# Reshaping a minibinder against a MaoC family dehydratase domain

The surface this binder covers is a patchwork of loops, strand edges and short helical stretches, with charged side chains set among nonpolar ones. It belongs to a MaoC family dehydratase N-terminal domain-containing protein from Nocardioides.

Target sequence: MSEHQASGPMGLYYEEFEIGWSMRTAGRTVRDYDVSTFVALAGFVEPLFLDERQANLGGDGRRVVPGALTFSLAEGLVMQTNTLHHTAVAFLGADVEVLAPVFVGDSIEVQVEVVDRRLTSKGDRGLVRTENRVVRDGEEVLRYRPLRMIRCADGS

The binder is a helical protein of 63 residues. Its second helix lies across the site, with the third helix alongside.

Starting binder: MFSEEEREKMTPKQRRAYFRFNLAQQILRVALRRSGDGKSKEEVARAAKELQEALEALQEALS

Computed backbone of the complex, before any changes:
Amino acid sequence: MSEHQASGPMGLYYEEFEIGWSMRTAGRTVRDYDVSTFVALAGFVEPLFLDERQANLGGDGRRVVPGALTFSLAEGLVMQTNTLHHTAVAFLGADVEVLAPVFVGDSIEVQVEVVDRRLTSKGDRGLVRTENRVVRDGEEVLRYRPLRMIRCADGS
Amino acid sequence: MFSEEEREKMTPKQRRAYFRFNLAQQILRVALRRSGDGKSKEEVARAAKELQEALEALQEALS
């Protein structure tokens, strides 16, 4: 028996991801150490992220947050909702559009809406596409449309 | 709270409503932990409103 499945609620199955269903995440603030950790972890040692060029982007001296980090933090916020807990099988891809710069000190949340879905030929799993909008103070700063493989309720 | 057995018997609509309610509780708890001097007061208000709406939706789905 899998103890990890018994220790918490399952996330949503394919059947619950009806087109038009939506949610939002809790918010979080982007901290300086988030950027430093990401740059070091991911090897983002580019002048833009090591150079204090935030003045050219309107950040009022604040460090710019890499778009890839904003995307990664957004995915973390989505994971923390438990929507995908034990029910997501694979992340299959996403289009990511950076719409505005994000700076250290900004708070973000993610608004998620199901925009498409279909069952696989086996019928034990389905593909779910959401539109995920990363929002800072009501302004959309990044948008992505992940495609995920999700278990069906009756699929193993 | 609903038992594990009760949750397994929910329809998809009921499961979405129940999940929304649990998520609203989590968001409020996070907002309250971040609350201090007003930086988070607007988020606490938004989270509390969502929790109320989520509860109403759950009650409707169970009726």

All structures and binding effects here are computed predictions, however plausible, and none is a measurement. Each design is compared with the parent sequence, meaning the best one up to that point.

## Design 1: Pro12Leu/Arg16Lys

This pair is predicted to be strongly deleterious, leaving no reliable bound model. In the parent, binder Pro12 rests against target Glu15 and Glu16. Binder Arg16 forms a salt bridge with target Glu18, hydrogen-bonds to the Glu16 backbone and lies against Trp21. Lysine keeps the charge but lacks arginine's flat, multi-donor tip, although losing the rigid proline could matter too.

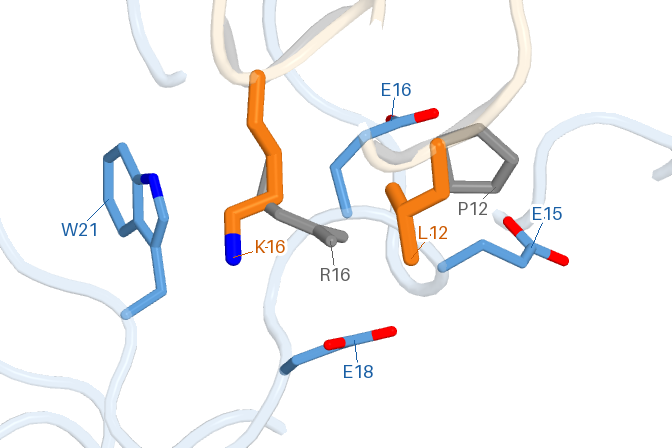
Pro12Leu/Arg16Lys laid onto the parent pose near target Glu15, Glu16, Glu18 and Trp21, with old side chains gray, new ones orange and target residues blue. The close-ups each come from a single predicted structure, whose polar contacts are dashed; some don't hold up in repeat predictions, and the text doesn't count them.

## Design 2: Ile27Asp/Val30Gln

The predicted effect is severely deleterious, and the binder has no dependable placement. Binder Ile27 had covered target Arg24, Thr25 and Ala26, with Val30 also touching Ala26. Polar replacements probably pay to shed water there and gain little in return.

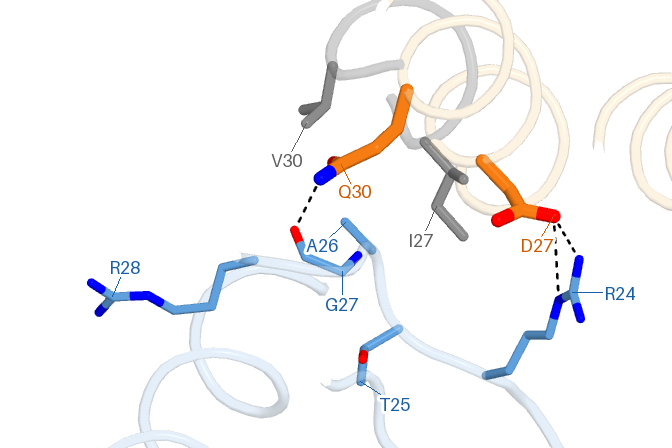
Ile27Asp/Val30Gln beside target Arg24, Thr25 and Ala26.

## Design 3: Arg46Asn/Ala47Leu

These third-helix substitutions are predicted to be highly deleterious, with no convincing complex. Binder Arg46 pairs with target Glu109 despite the nearby positive charge of target Arg24, which binder Ala47 only grazes. Asparagine cannot make that salt bridge, and leucine may crowd Arg24.

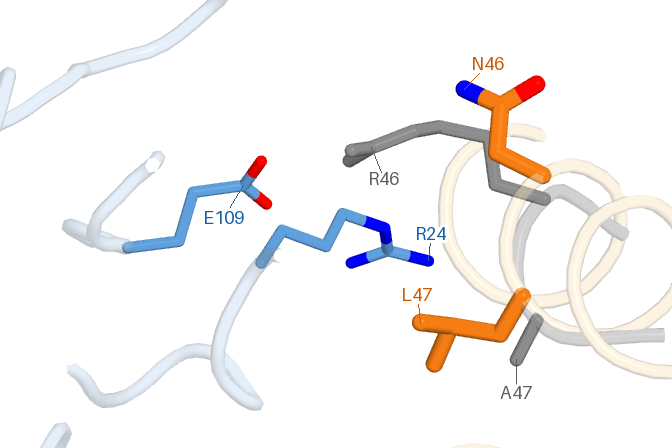
Arg46Asn/Ala47Leu overlaid on the parent pose near target Arg24 and Glu109.

## Design 4: Arg34Met

Arg34Met is predicted to be beneficial and enters the parent sequence. This second-helix position gives up a hydrogen bond to target Thr29 and keeps no lasting contact, while binder Arg46 now leans on target Arg24. The contacts do not readily explain the gain, but the hydrogen bond appears dispensable.

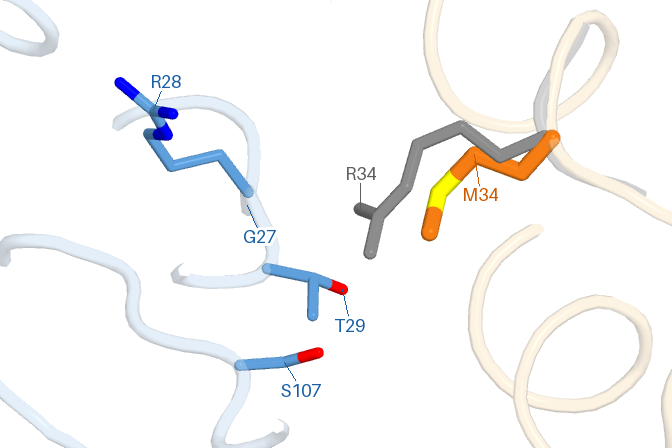
Arg34Met near target Gly27, Arg28, Thr29 and Ser107.

## Design 5: Asn22Phe

Here the prediction is strongly deleterious, with no trustworthy pose. Binder Asn22, on the second helix, has no persistent target contact to lose. The ring may not fit this arrangement, but the contacts cannot tell us.

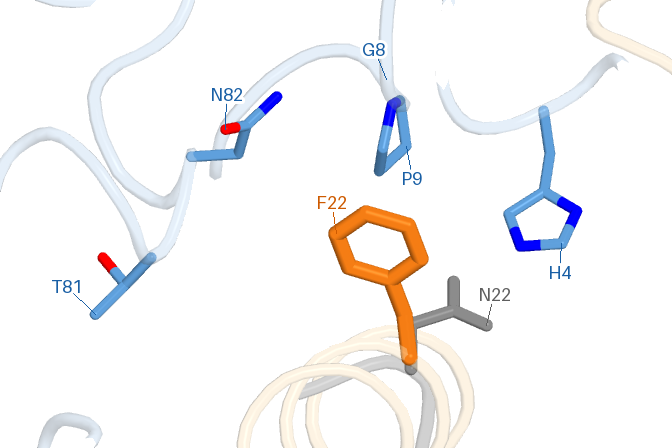
Asn22Phe near target Gly8, Pro9, Thr81 and Asn82.

## Design 6: Phe19Ile/Gln26His

Together these are predicted to be very deleterious, and docking becomes uncertain. Binder Phe19 had nestled among nonpolar and threonine side chains, including target Leu12, Thr81 and Thr83, while binder Gln26 hydrogen-bonded to the target's Gln80 backbone. Altering both footholds at once may be too much for this parent.

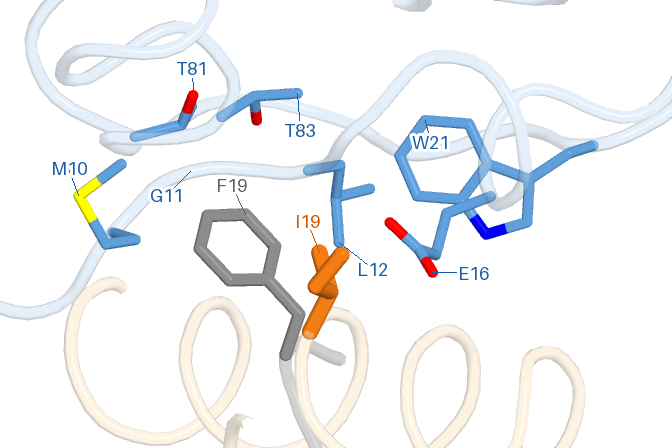
Phe19Ile superimposed on the parent pose near target Leu12, Trp21, Thr81 and Thr83.

## Design 7: Arg20Leu/Leu23Asn

The combination is predicted to be beneficial, and both substitutions are kept. Binder position 20, previously without a stable contact, now sets a leucine against target Trp21 and Met23. Binder position 23 trades packing on target Met23 and Thr81 for a hydrogen bond to the Arg24 backbone.

Nonpolar coverage thus moves one helical turn, and an amide meets the strand's backbone, a plausible match for this surface. Elsewhere, binder Glu50 gains a salt bridge to target Arg24, and binder Gln26 loses its hydrogen bond.

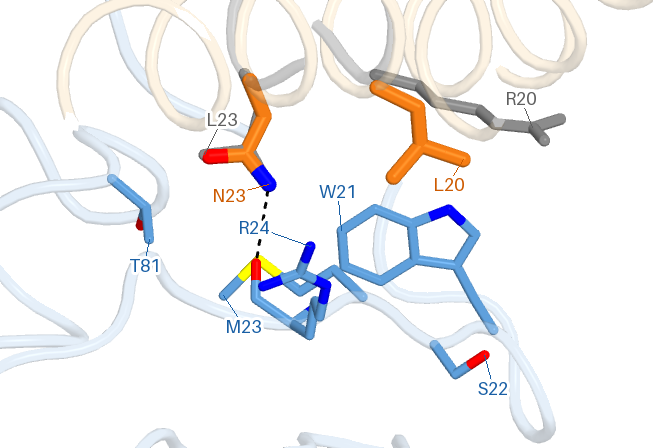
Arg20Leu/Leu23Asn against target Trp21, Met23, Arg24 and Thr81.

## Design 8: Arg7Gln/Phe19Ile/Leu55Arg

This trio is predicted to be beneficial and carries forward. In the binder's first helix, Gln7 touches target Pro9 and hydrogen-bonds to the Met10 backbone, where arginine made no lasting contact. Binder Ile19 keeps target Leu12, Trp21 and Thr83, exchanging Met23 and Thr81 for Pro9 and Gly11. Binder Arg15 also gains a bond to the target's Met10 backbone, while position 55 stays out of contact.

A closer grip on this loop may explain the result, though no substitution is isolated. Note that Phe19Ile was also part of design 6, in different company.

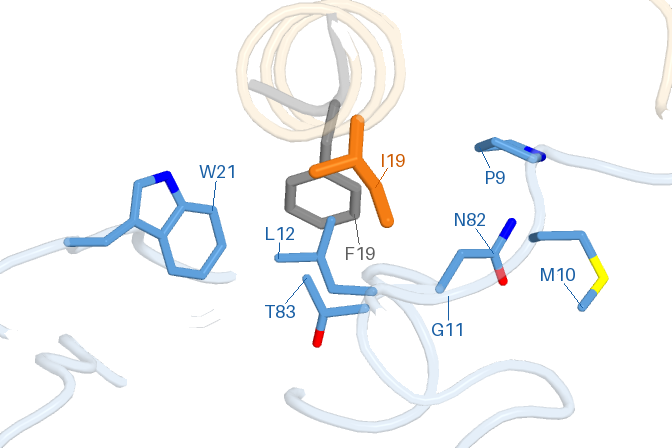
Phe19Ile among target Pro9, Gly11, Leu12, Trp21 and Thr83.

## Design 9: Asn22Phe

On this parent, the substitution is predicted to be neutral and is not kept. Binder Asn22 now touches target Pro9, and phenylalanine adds Gly8 and Asn82 to no evident advantage. The contrast with design 5 suggests that the intervening substitutions have made the ring tolerable.

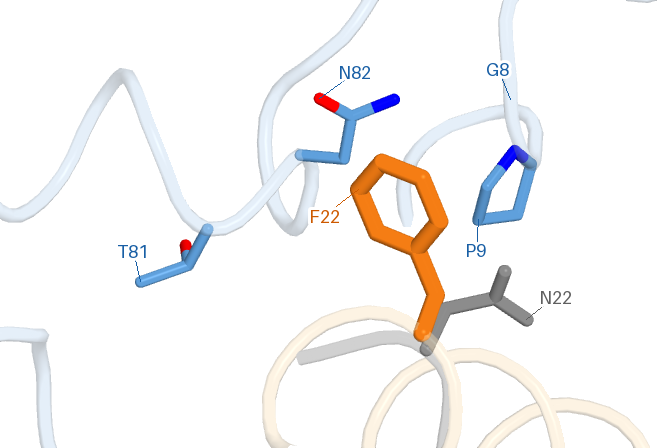
Asn22Phe beside target Gly8, Pro9 and Asn82.

## Design 10: Arg15Ala/Arg16Lys/Asn22Ser

A sharply deleterious effect is predicted, and no credible pose remains. Binder Arg15 had bonded to the backbone of target Met10 and Gly11 and formed a salt bridge with Glu16. Alanine can do neither, probably a serious loss. Binder Arg16's grip on target Glu18 and Asn22's contact with Pro9 are altered too, so the blame cannot be assigned.

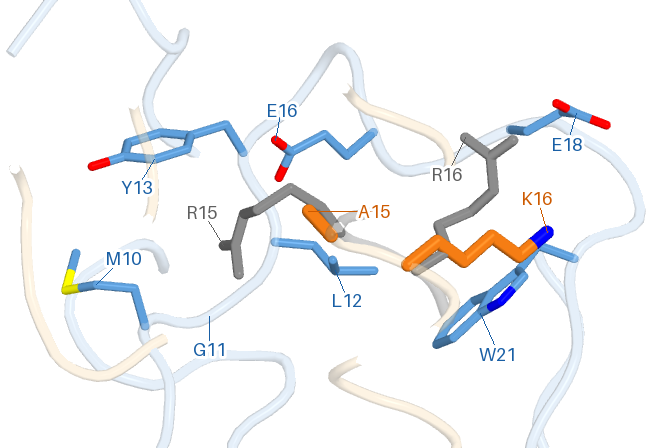
Arg15Ala/Arg16Lys placed on the parent pose near target Met10, Gly11, Glu16 and Glu18.

## Design 11: Ile19Val/Ile27Val

Shortening both isoleucines is predicted to be deleterious. Binder Val19 retains target Leu12 and Thr83 but loses Pro9, Gly11 and Trp21. Binder Val27 holds Ala26 but no longer reaches Arg24 or Thr25. Each side chain is just one carbon smaller, so reach seems to matter as well as hydrophobicity.

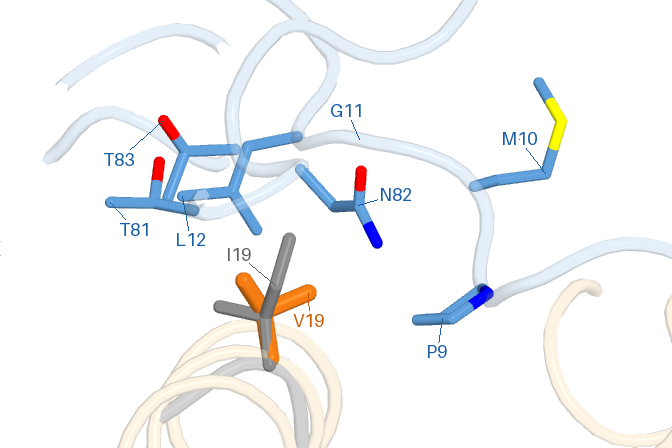
Ile19Val near target Pro9, Gly11, Leu12 and Thr83.

## Design 12: Gln7Arg/Glu50Arg

The pair is predicted to be heavily deleterious, with the binder's position unresolved. Arginine at binder position 7 replaces the glutamine that held target Pro9 and Met10. At binder position 50, the charge reversal puts a positive group where glutamate paired with target Arg24, so repulsion may contribute.

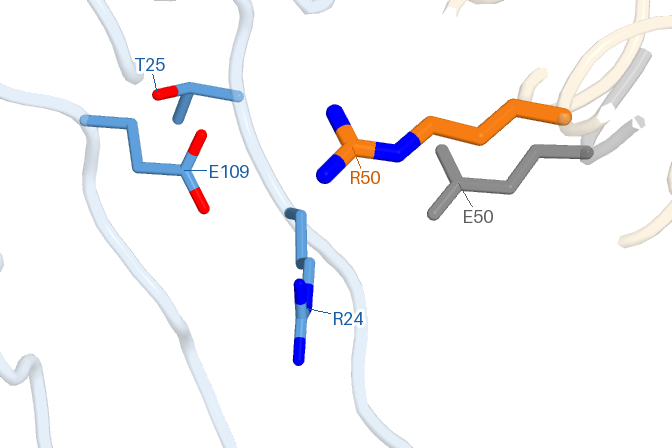
Glu50Arg near target Arg24, Thr25 and Glu109.

## Design 13: Leu20Tyr/Asn22Tyr

These tyrosines are predicted to be neutral, and the parent stands. Binder Tyr20 covers target Trp21 and Met23, as leucine did. Binder Tyr22 extends from target Pro9 to Gly8 and Asn82. Both sites seem to accept a ring without rewarding it.

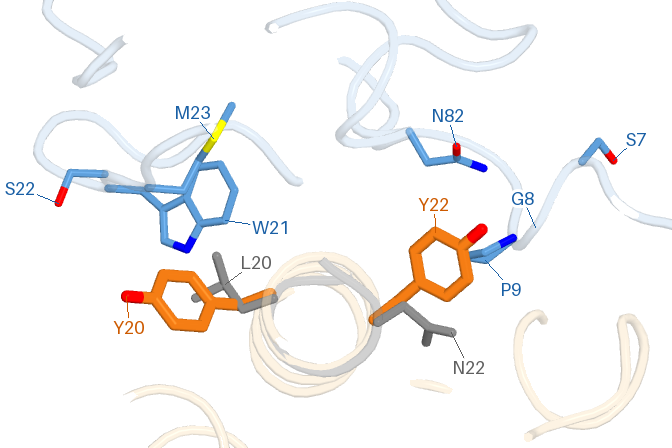
Leu20Tyr/Asn22Tyr near target Gly8, Pro9, Trp21, Met23 and Asn82.

## Design 14: Asn22Phe/Gln26His

The predicted effect is beneficial, making this the new parent sequence. Binder Phe22 adds target Asn82 to the Pro9 contact. Binder His26 packs against target Gln80 and hydrogen-bonds to it, where glutamine had lost touch. Since Asn22Phe alone was neutral on the same parent, histidine, with its flat polar ring, is the likelier contributor.

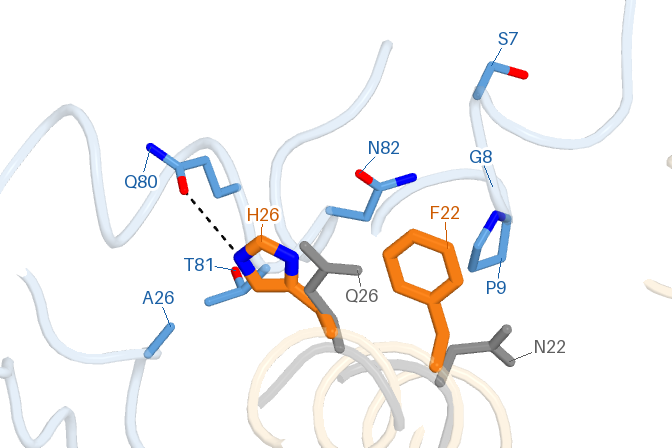
Asn22Phe/Gln26His beside target Pro9, Gln80 and Asn82.

## Design 15: Ser35Gly

Ser35Gly is predicted to be neutral and is left behind. The position lies in a binder loop, where neither residue holds any contact with the target.

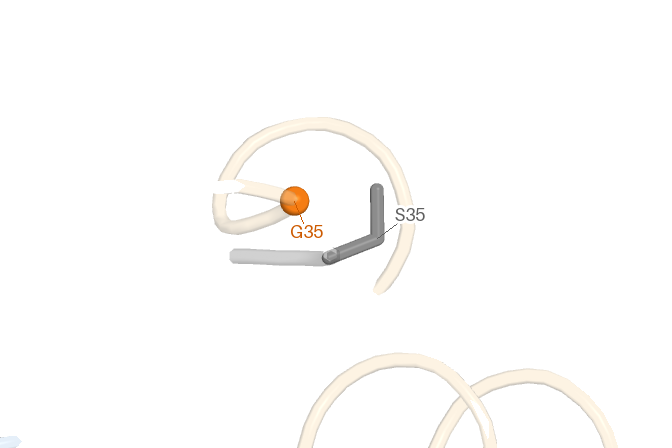
Ser35Gly, with no target residue close enough to draw.

## Design 16: Phe22Met/Glu43Ile

This design is predicted to be deleterious. Binder Met22 only brushes target Pro9 and loses Asn82. Binder Ile43 gives up glutamate's salt bridge to target Arg24, and relief from the like charge of Glu109 apparently does not compensate. Binder Gln7 also lets go of target Pro9 and Met10, so the disturbance is more than local.

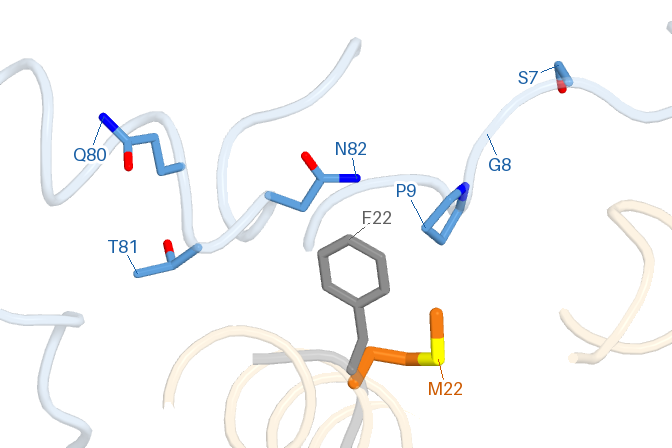
Phe22Met near target Pro9 and Asn82.

## Design 17: Phe22Asn

The reversion is predicted to be neutral, so phenylalanine stays. Binder Asn22 keeps target Pro9 and drops Asn82 at no apparent cost. This supports His26 as the source of the gain in design 14.

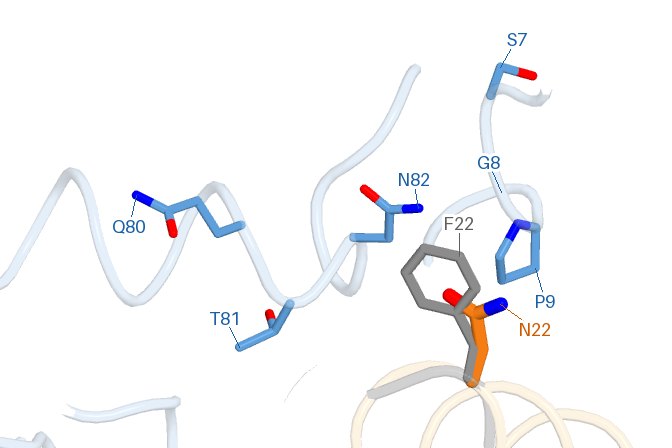
Phe22Asn near target Pro9 and Asn82.

## The resulting binder

The best sequence is design 14, which carries Arg7Gln/Phe19Ile/Arg20Leu/Asn22Phe/Leu23Asn/Gln26His/Arg34Met/Leu55Arg. It is predicted to be far better than the start, with a confidently modelled interface.

Final binder: MFSEEEQEKMTPKQRRAYILFFNAQHILRVALRMSGDGKSKEEVARAAKELQEAREALQEALS

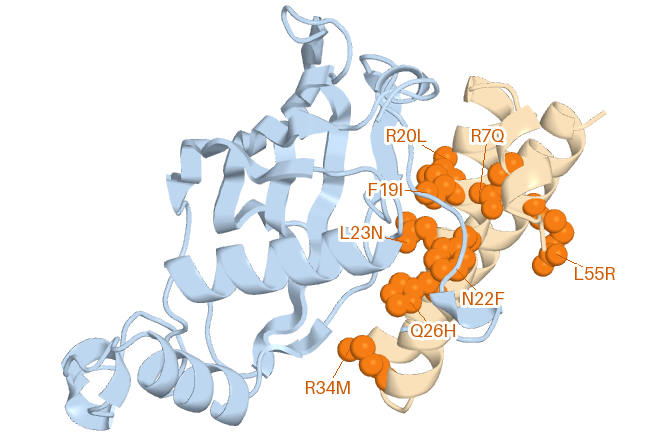
The final complex, with the target pale blue, the binder pale orange and side chains that differ from the start as orange spheres.

## What this target wants from a binder

The predictions favor a second helix with a nonpolar center: Ile19 on target Leu12 and Trp21, leucine or tyrosine at position 20 over Trp21 and Met23, and Ile27 and Val30 around Ala26. Hydrogen bonds frame it, from binder Gln7 and Arg15 to the target's Met10–Gly11 backbone, Asn23 to the Arg24 backbone, and His26 to Gln80.

They also favor matched charges, with binder Arg15 and Arg16 facing target Glu16 and Glu18, binder Glu43 and Glu50 facing Arg24, and binder Arg46 facing Glu109. Binder positions 22 and 35 look tolerant in the later designs, and position 34 needs no bond to target Thr29.

The models argue against shrinking the isoleucines, making positions 27 and 30 polar, and removing or reversing the paired charges. Most of this evidence comes from combined substitutions, and a residue's predicted effect can change with the sequence around it.